# Mutating a minibinder against CO dehydrogenase/acetyl-CoA synthase subunit epsilon

The target is subunit epsilon of the CO dehydrogenase/acetyl-CoA synthase complex from the TACK group.

Target sequence: MASILPSRTSPYETGNIPGPQMALSPDKAPTIYAALTKRAKNPLLIVGKYVLEFELDGKLLIDYAIEIARKRDMPIVATAHTLKGFLERNFPAVSMGLVDIVNRLQDPNFTVDPRKPPPHDLVLFLGITYQFASQGLSTLKHFAPHLKTITLCKWYHPNADWSFPNVKNEEWKQLLEAFIKALG

Starting binder: SEELREARIDVLIYFLENGLDSPRLGMTAQEFLEAFFDDEASQEAMMEAAEEELERRRAEAGQ

Predicted starting complex, target first:
């Protein structure tokens, strides 16, 4: 029986979950998250500093972000000075601070991509530091009822609507690859 | 796909065993169904499939 709450939480991370509502973390998360992403009308990917720092078997996390966005024609918001990584790879992104994009997303008439009608109905987080991501996810959960969030972080984020469980890099790579494969 | 169907059933079985509207979770079983199905008939059919599968698993474990 697959669990939808993390059974692999480290003691450190369970100590940081005092809130009443917790993200779902299903056993076959990549399959579910890909289906949600394919159903979204205006999905958005927000990335942070780790996309230029984390490698999974020699592949930089930014390359995973680009594959996701390309498969679904999804705009990327590049936070934490990561725009340069996208420019170097000839892939479009919009530069914005995390607090700024989170504030703008609270407005259901806001869209990063003028080709698609507002609102952004699904927001994916990848490569953002835990504390900043946790704050942004909490803000969106409480003040942006028009959207849902998926975090693709290797750490469980209870403030998201959907999260991976706590995983090590080998399993994280497998989850990201399965998600990308399921996107089509 | 069959994998997606099985994944949804596993989640719905979790809700059936732990509460369809638990205040500890960020969504209810109904909200979960609405994320994937626009009509009530499809939502009910999926819930019925999960209930049947749970009953099947319990019979295998309990006999």

All structures and outcomes here are computed predictions, plausible but not confirmed by measurement.

## Phe36→Trp/Asp38→Asn

The binder's loop residue Phe36 lies against target Ile32, Ala35 and Leu36. Its backbone hydrogen-bonds to target Arg39, which also forms a salt bridge with binder Asp38. What does Phe36→Trp/Asp38→Asn do?

Predicted binding is greatly reduced, so the starting design remains the reference, the best design so far. The mutant cannot be placed reliably on the target. Added bulk, lost charge or both may be responsible.

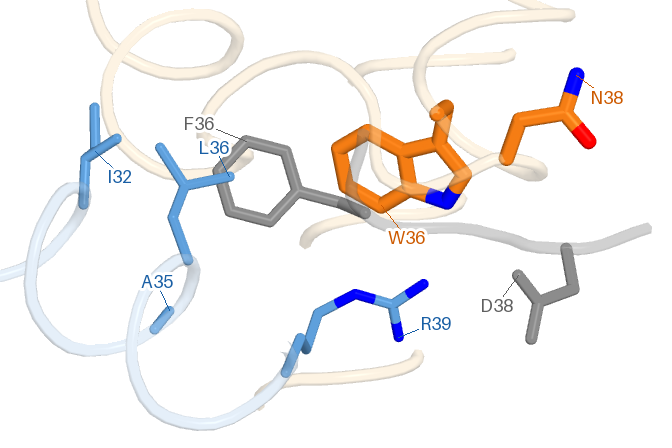
Phe36→Trp/Asp38→Asn overlaid on the reference pose, with old side chains gray, new ones orange, and target Ile32, Ala35, Leu36 and Arg39 blue. Dashes in these pictures mark polar contacts in a single prediction; the text counts only contacts that most of the models share.

## Arg8→Leu

Arg8, in the binder's first helix, grazes target Ala35. How does Arg8→Leu fare?

It scores far above the reference and replaces it. Leu8 only brushes target Ile32, so contacts explain little, though a nonpolar residue may suit these hydrophobic surroundings better than a charge.

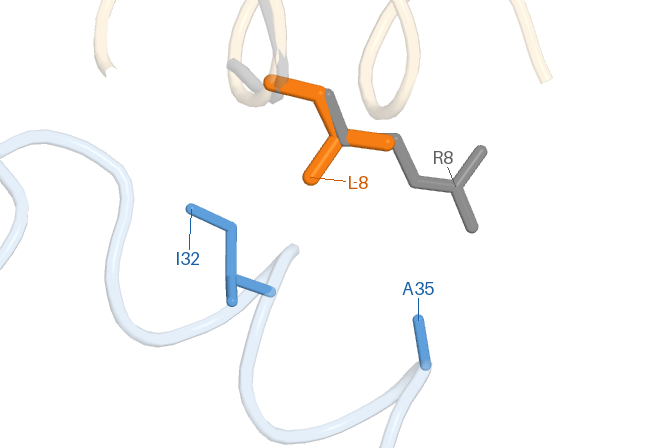
Arg8→Leu beside target Ile32 and Ala35.

## Ala7→Met/Asp38→Asn

Binder Ala7, in the first helix, nestles against target Lys28 and Ile32, while Asp38 pairs with target Arg39. What follows from Ala7→Met/Asp38→Asn?

The pair is expected to reduce affinity sharply. No dependable binding mode emerges. Methionine may crowd the interface, and asparagine cannot form a salt bridge, but neither effect is isolated.

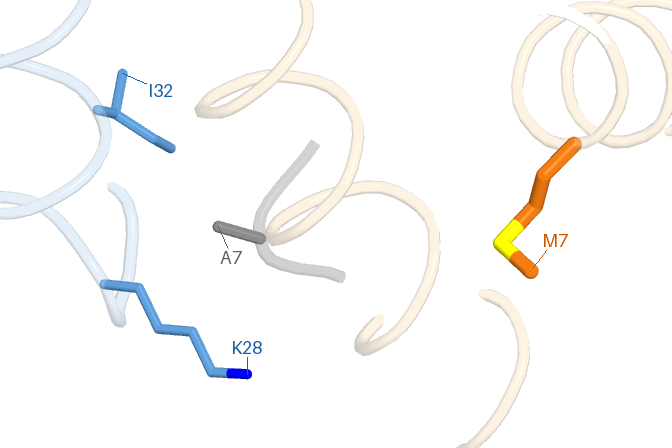
Ala7→Met overlaid on the reference pose, with target Lys28 and Ile32.

## Glu52→Arg

Glu52, in the binder's third helix, has no lasting target contact. Does Glu52→Arg matter?

Predicted binding is essentially unchanged, and the reference stays. Arginine finds no steady partner either, which probably explains the tolerance.

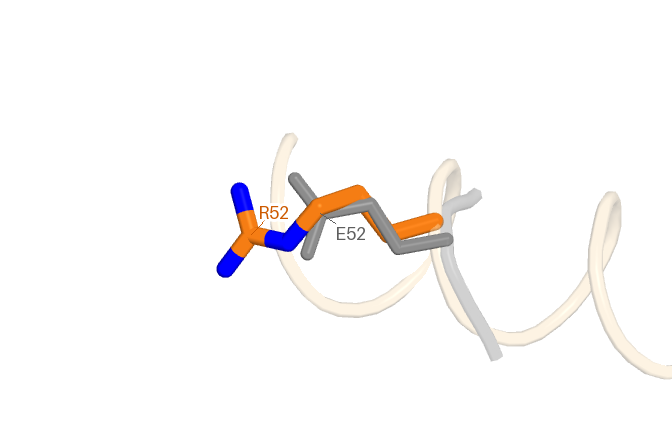
Glu52→Arg, with no target residue nearby.

## Phe32→Trp

Phe32, in the binder's second helix, rests against target Trp162. What is the effect of Phe32→Trp?

The mutant scores far below the reference. Its placement becomes uncertain, suggesting that the larger ring does not fit.

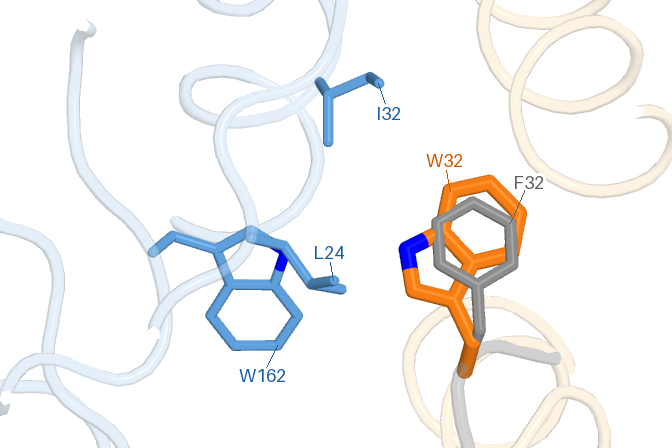
Phe32→Trp among target Leu24, Ile32 and Trp162.

## Phe36→Ile

In the current reference, binder Phe36 touches target Ile32, Ala35, Leu36 and Trp162. How does Phe36→Ile compare?

Predicted binding is much reduced. Ile36 retains only target Leu36 and the backbone bond to target Arg39, and binder Leu25 loses target Leu5. A short, branched side chain apparently cannot span the patch that the ring covers.

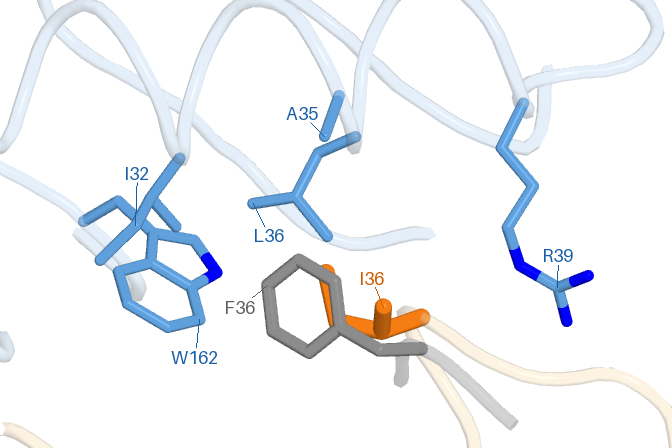
Phe36→Ile with target Ile32, Ala35, Leu36, Arg39 and Trp162.

## Ser42→Glu

Binder Ser42, in the third helix, makes no persistent target contact. What does Ser42→Glu change?

It scores about level with the reference and is not kept. Glu42 also lacks a target partner, and binder Glu6 loses its salt bridge to target Lys28, hinting that this bridge is dispensable.

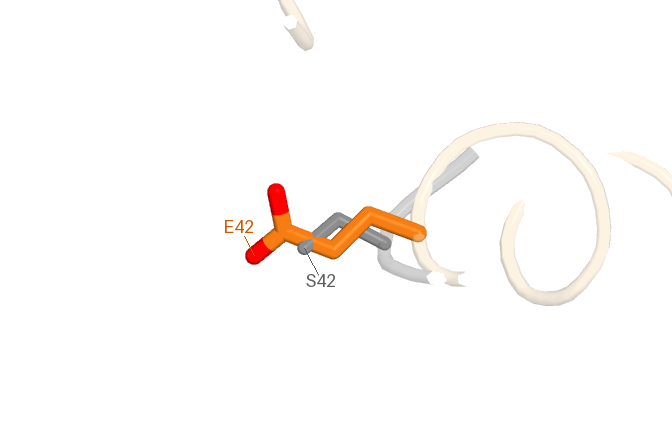
Ser42→Glu, with no target residue in range.

## Val11→Thr

Val11, in the binder's first helix, meets target Ile4. What happens with the similarly shaped side chain of Val11→Thr?

This mutation is expected to reduce affinity greatly. Thr11 leaves target Ile4 and only skims Pro26 and Ile32, while binder Glu3 and Leu25 lose target Thr31 and Leu5, respectively. A hydroxyl in this nonpolar spot probably unsettles the wider interface.

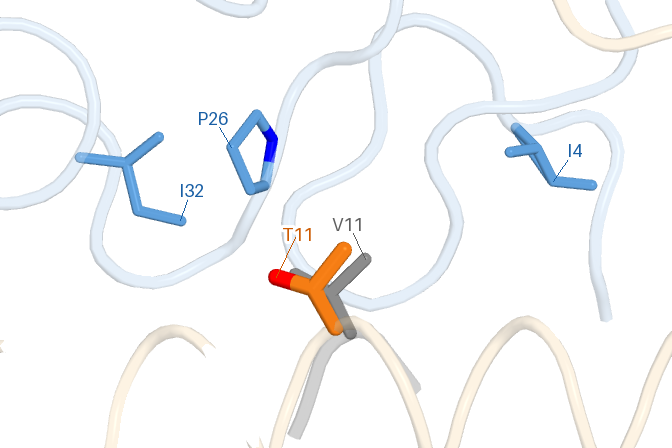
Val11→Thr near target Ile4, Pro26 and Ile32.

## Leu25→Glu/Phe36→Trp

The binder's loop residue Leu25 contacts target Leu5, and Phe36 covers the patch around target Leu36. Where does Leu25→Glu/Phe36→Trp land?

It scores far below the reference, with no trustworthy bound arrangement. Both mutants carrying Trp36 fare this way, casting suspicion on its bulk, but a charge beside target Leu5 could also be costly.

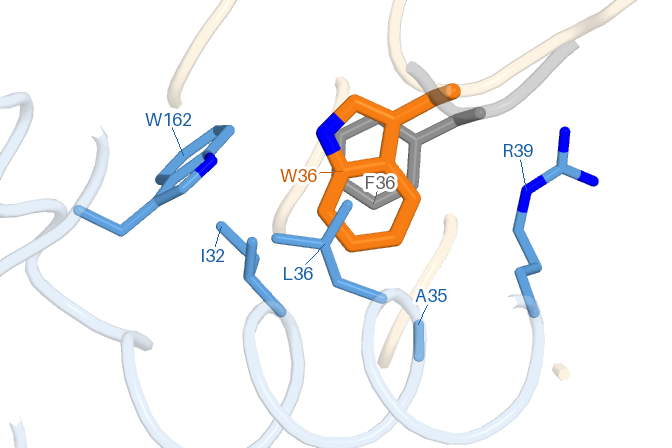
Phe36→Trp overlaid on the reference pose, with target Ile32, Ala35, Leu36, Arg39 and Trp162.

## Glu6→Lys/Phe32→Tyr

Binder Glu6, in the first helix, pairs with target Lys28, and Phe32 leans on target Trp162. What comes of Glu6→Lys/Phe32→Tyr?

Predicted binding is strongly reduced. The salt bridge disappears, while Tyr32 still meets target Trp162. Repulsion from target Lys28 or a poorly accommodated hydroxyl could be the cause.

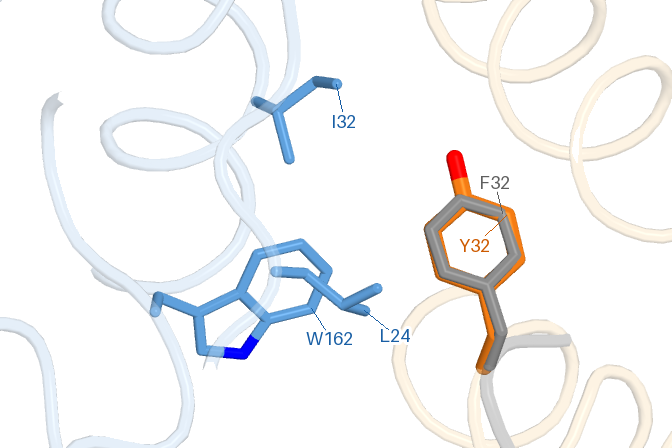
Phe32→Tyr with target Leu24, Ile32 and Trp162.

## Ser22→Asn/Ala35→Gln

The binder's loop residue Ser22 has no steady target partner, and its Ala35, in the second helix, bonds through the backbone to target Arg39. How does Ser22→Asn/Ala35→Gln perform?

Predicted binding is improved, and both mutations enter the reference. Gln35 keeps the backbone bond, reaches target Leu36 and Trp162, and hydrogen-bonds to the latter. Asn22 gains no contact, so Gln35 offers a plausible explanation, although neither mutation is tested alone.

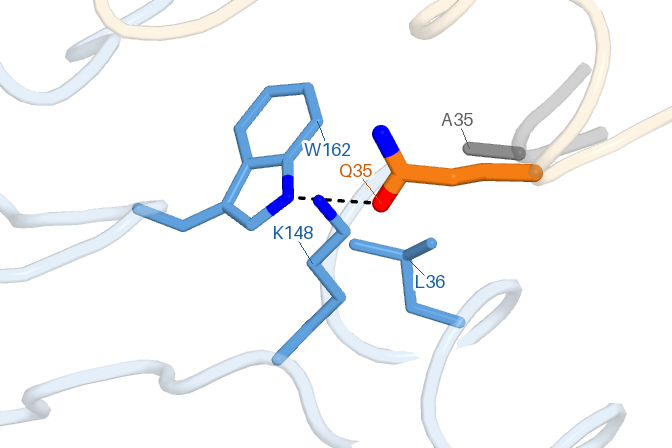
Ala35→Gln with target Leu36, Lys148 and Trp162.

## Pro23→Glu/Phe36→Leu

The binder's loop residue Pro23 lightly touches target Gln21, while Phe36 spans target Ile32, Ala35, Leu36 and Trp162. What does Pro23→Glu/Phe36→Leu bring?

The mutant scores below the reference. Glu23 grazes target Pro20 and Gln21, and the new leucine holds only target Leu36 and the backbone bond to Arg39. Binder Leu8 settles onto target Ile32, but binder Asp10 loses a salt bridge to target Lys28. The resemblance to Phe36→Ile suggests that the missing ring matters, though Glu23 may contribute.

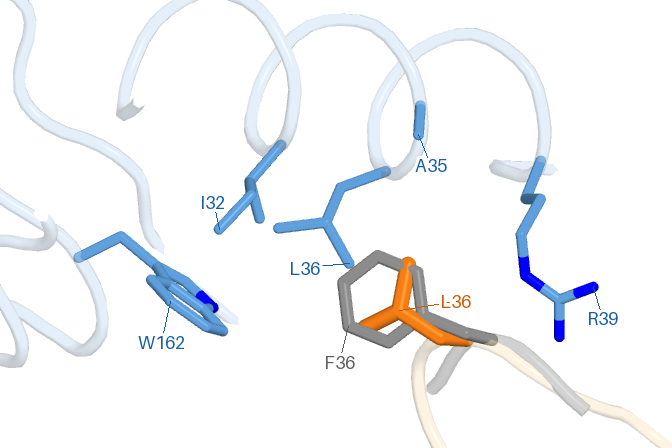
Phe36→Leu with target Ile32, Ala35, Leu36, Arg39 and Trp162.

## Ser42→Glu

Binder Ser42 still lacks a regular target contact. Does Ser42→Glu behave differently in the updated reference?

Again predicted binding is about unchanged, and serine stays. Glu42 remains unengaged, and a new contact between binder Leu25 and target Ile4 brings no evident benefit.

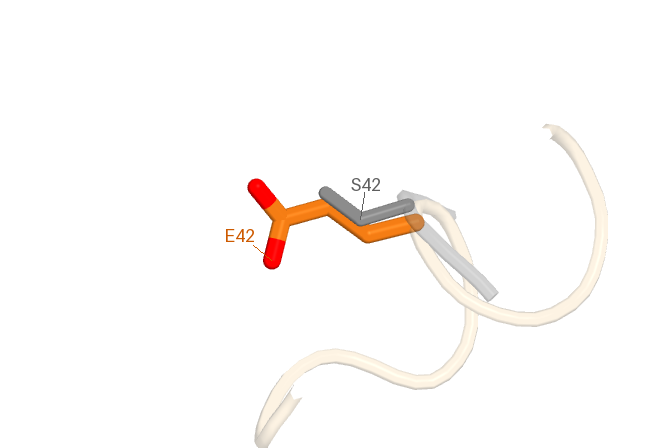
Ser42→Glu, with no target residue close enough to show.

## Met27→Val/Arg57→Glu

The binder's loop residue Met27 lies against target Leu24 and Trp162, whereas Arg57, in its third helix, has no stable target contact. What results from Met27→Val/Arg57→Glu?

Together they are expected to reduce affinity markedly. Glu57 gains a salt bridge to target Arg8, but Val27 reaches only target Leu24. Binder Phe15 loses that leucine, and binder Gly26 loses its backbone bond to target Met22. The shorter valine may disturb the loop, though its effect is not isolated.

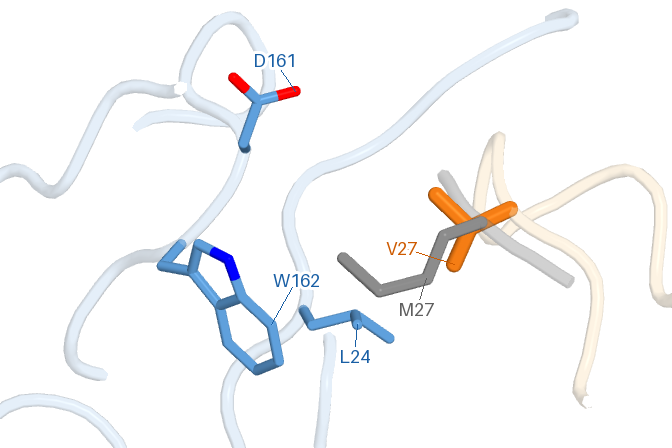
Met27→Val with target Leu24, Asp161 and Trp162.

## Gly26→Leu

The binder's loop residue Gly26 hydrogen-bonds to target Met22, backbone to backbone. What does adding a side chain through Gly26→Leu do?

Predicted binding is greatly reduced. Leu26 keeps the bond and touches target Gln21, Met22, Lys141 and Ala160, so the contacts do not explain the loss. Perhaps the loop needs a conformation that glycine adopts more easily.

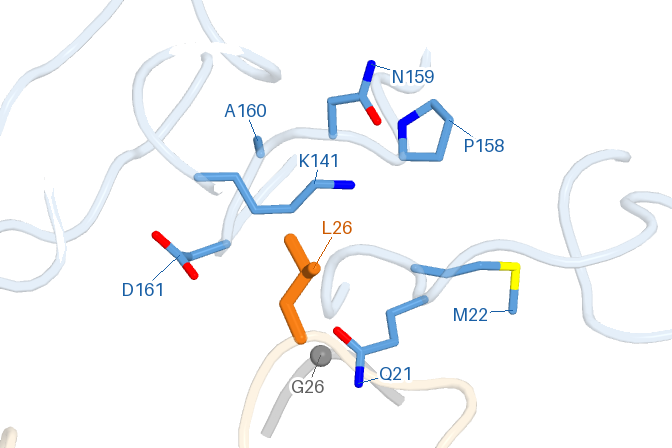
Gly26→Leu amid target residues including Gln21, Met22, Lys141 and Ala160.

## Glu44→Arg

Glu44, in the binder's third helix, makes no sustained target contact. How does Glu44→Arg compare?

It is expected to enhance affinity and joins the reference. Arg44 has no steady target partner either, and binder Asp10 loses its bridge to target Lys28, leaving the gain unexplained by contacts.

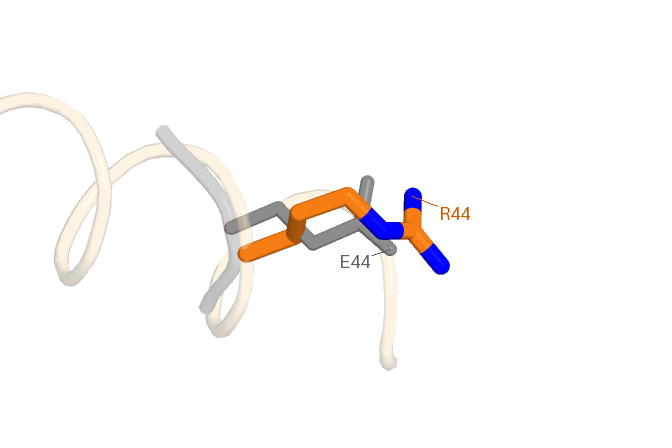
Glu44→Arg, with no target residue in the vicinity.

## Ala7→Asp

Binder Ala7 sits against target Lys28 and Ile32. What happens when Ala7→Asp puts an acid there?

The mutant scores far below the reference and has no reliable position on the target. Despite the nearby lysine, the site probably lacks room or penalizes a buried charge. Crowding would also fit the mutant carrying Met7.

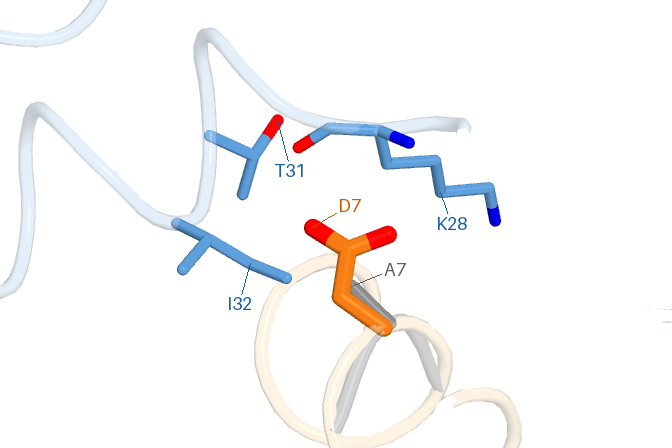
Ala7→Asp overlaid on the reference pose, with target Lys28, Thr31 and Ile32.

## Leu4→Gln

Leu4, in the binder's first helix, contacts target Thr31, Ile32 and Ala35. How does Leu4→Gln turn out?

Predicted binding is sharply reduced. Gln4 retains only target Ala35, and binder Glu3 no longer rests against target Thr31, although binder Asp10 regains its bridge to target Lys28. A polar amide seems a poor match for this largely nonpolar surface.

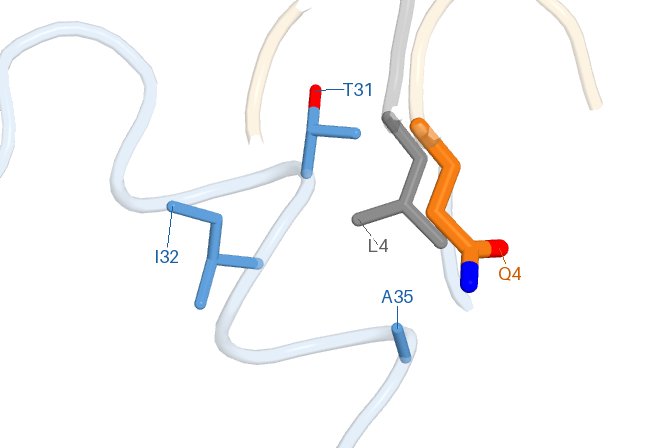
Leu4→Gln with target Thr31, Ile32 and Ala35.

## Arg8→Leu/Ser22→Asn/Ala35→Gln/Glu44→Arg

The best design overall carries these four mutations, scores far above the start and has a confidently modelled interface.

Final binder: SEELREALIDVLIYFLENGLDNPRLGMTAQEFLEQFFDDEASQRAMMEAAEEELERRRAEAGQ

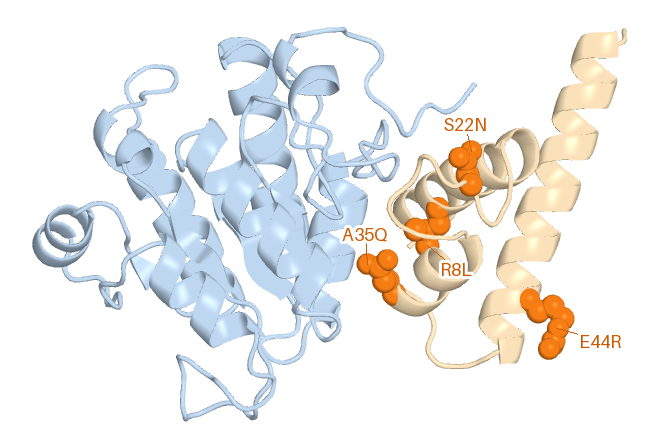
The final complex, with the target pale blue, the binder pale orange and the mutated side chains as orange spheres.

## What this target wants from a binder

The predictions favor closely fitted nonpolar side chains. On the binder's first helix, these are Leu4 and a small Ala7 against target Ile32, and Val11 against target Ile4. Around target Trp162, they are binder Met27, Phe32 and Phe36, the last also covering target Ile32, Ala35 and Leu36.

Polar contacts complete the modelled interface. Binder Arg24 and Gly26 pair with the backbone of target Met22, binder Gln35 bonds to target Trp162, and binder Asp38 pairs with target Arg39. Leucine is favored over arginine at binder position 8, and arginine over glutamate at 44, despite little or no direct contact.

The predictions argue against polar replacements at binder positions 4, 7 and 11, a bulky residue at 26, a larger ring at 32 and loss of the ring at 36. Binder Trp36, Asn38, Glu25 and Val27 are also suspect, though each appears only alongside another mutation.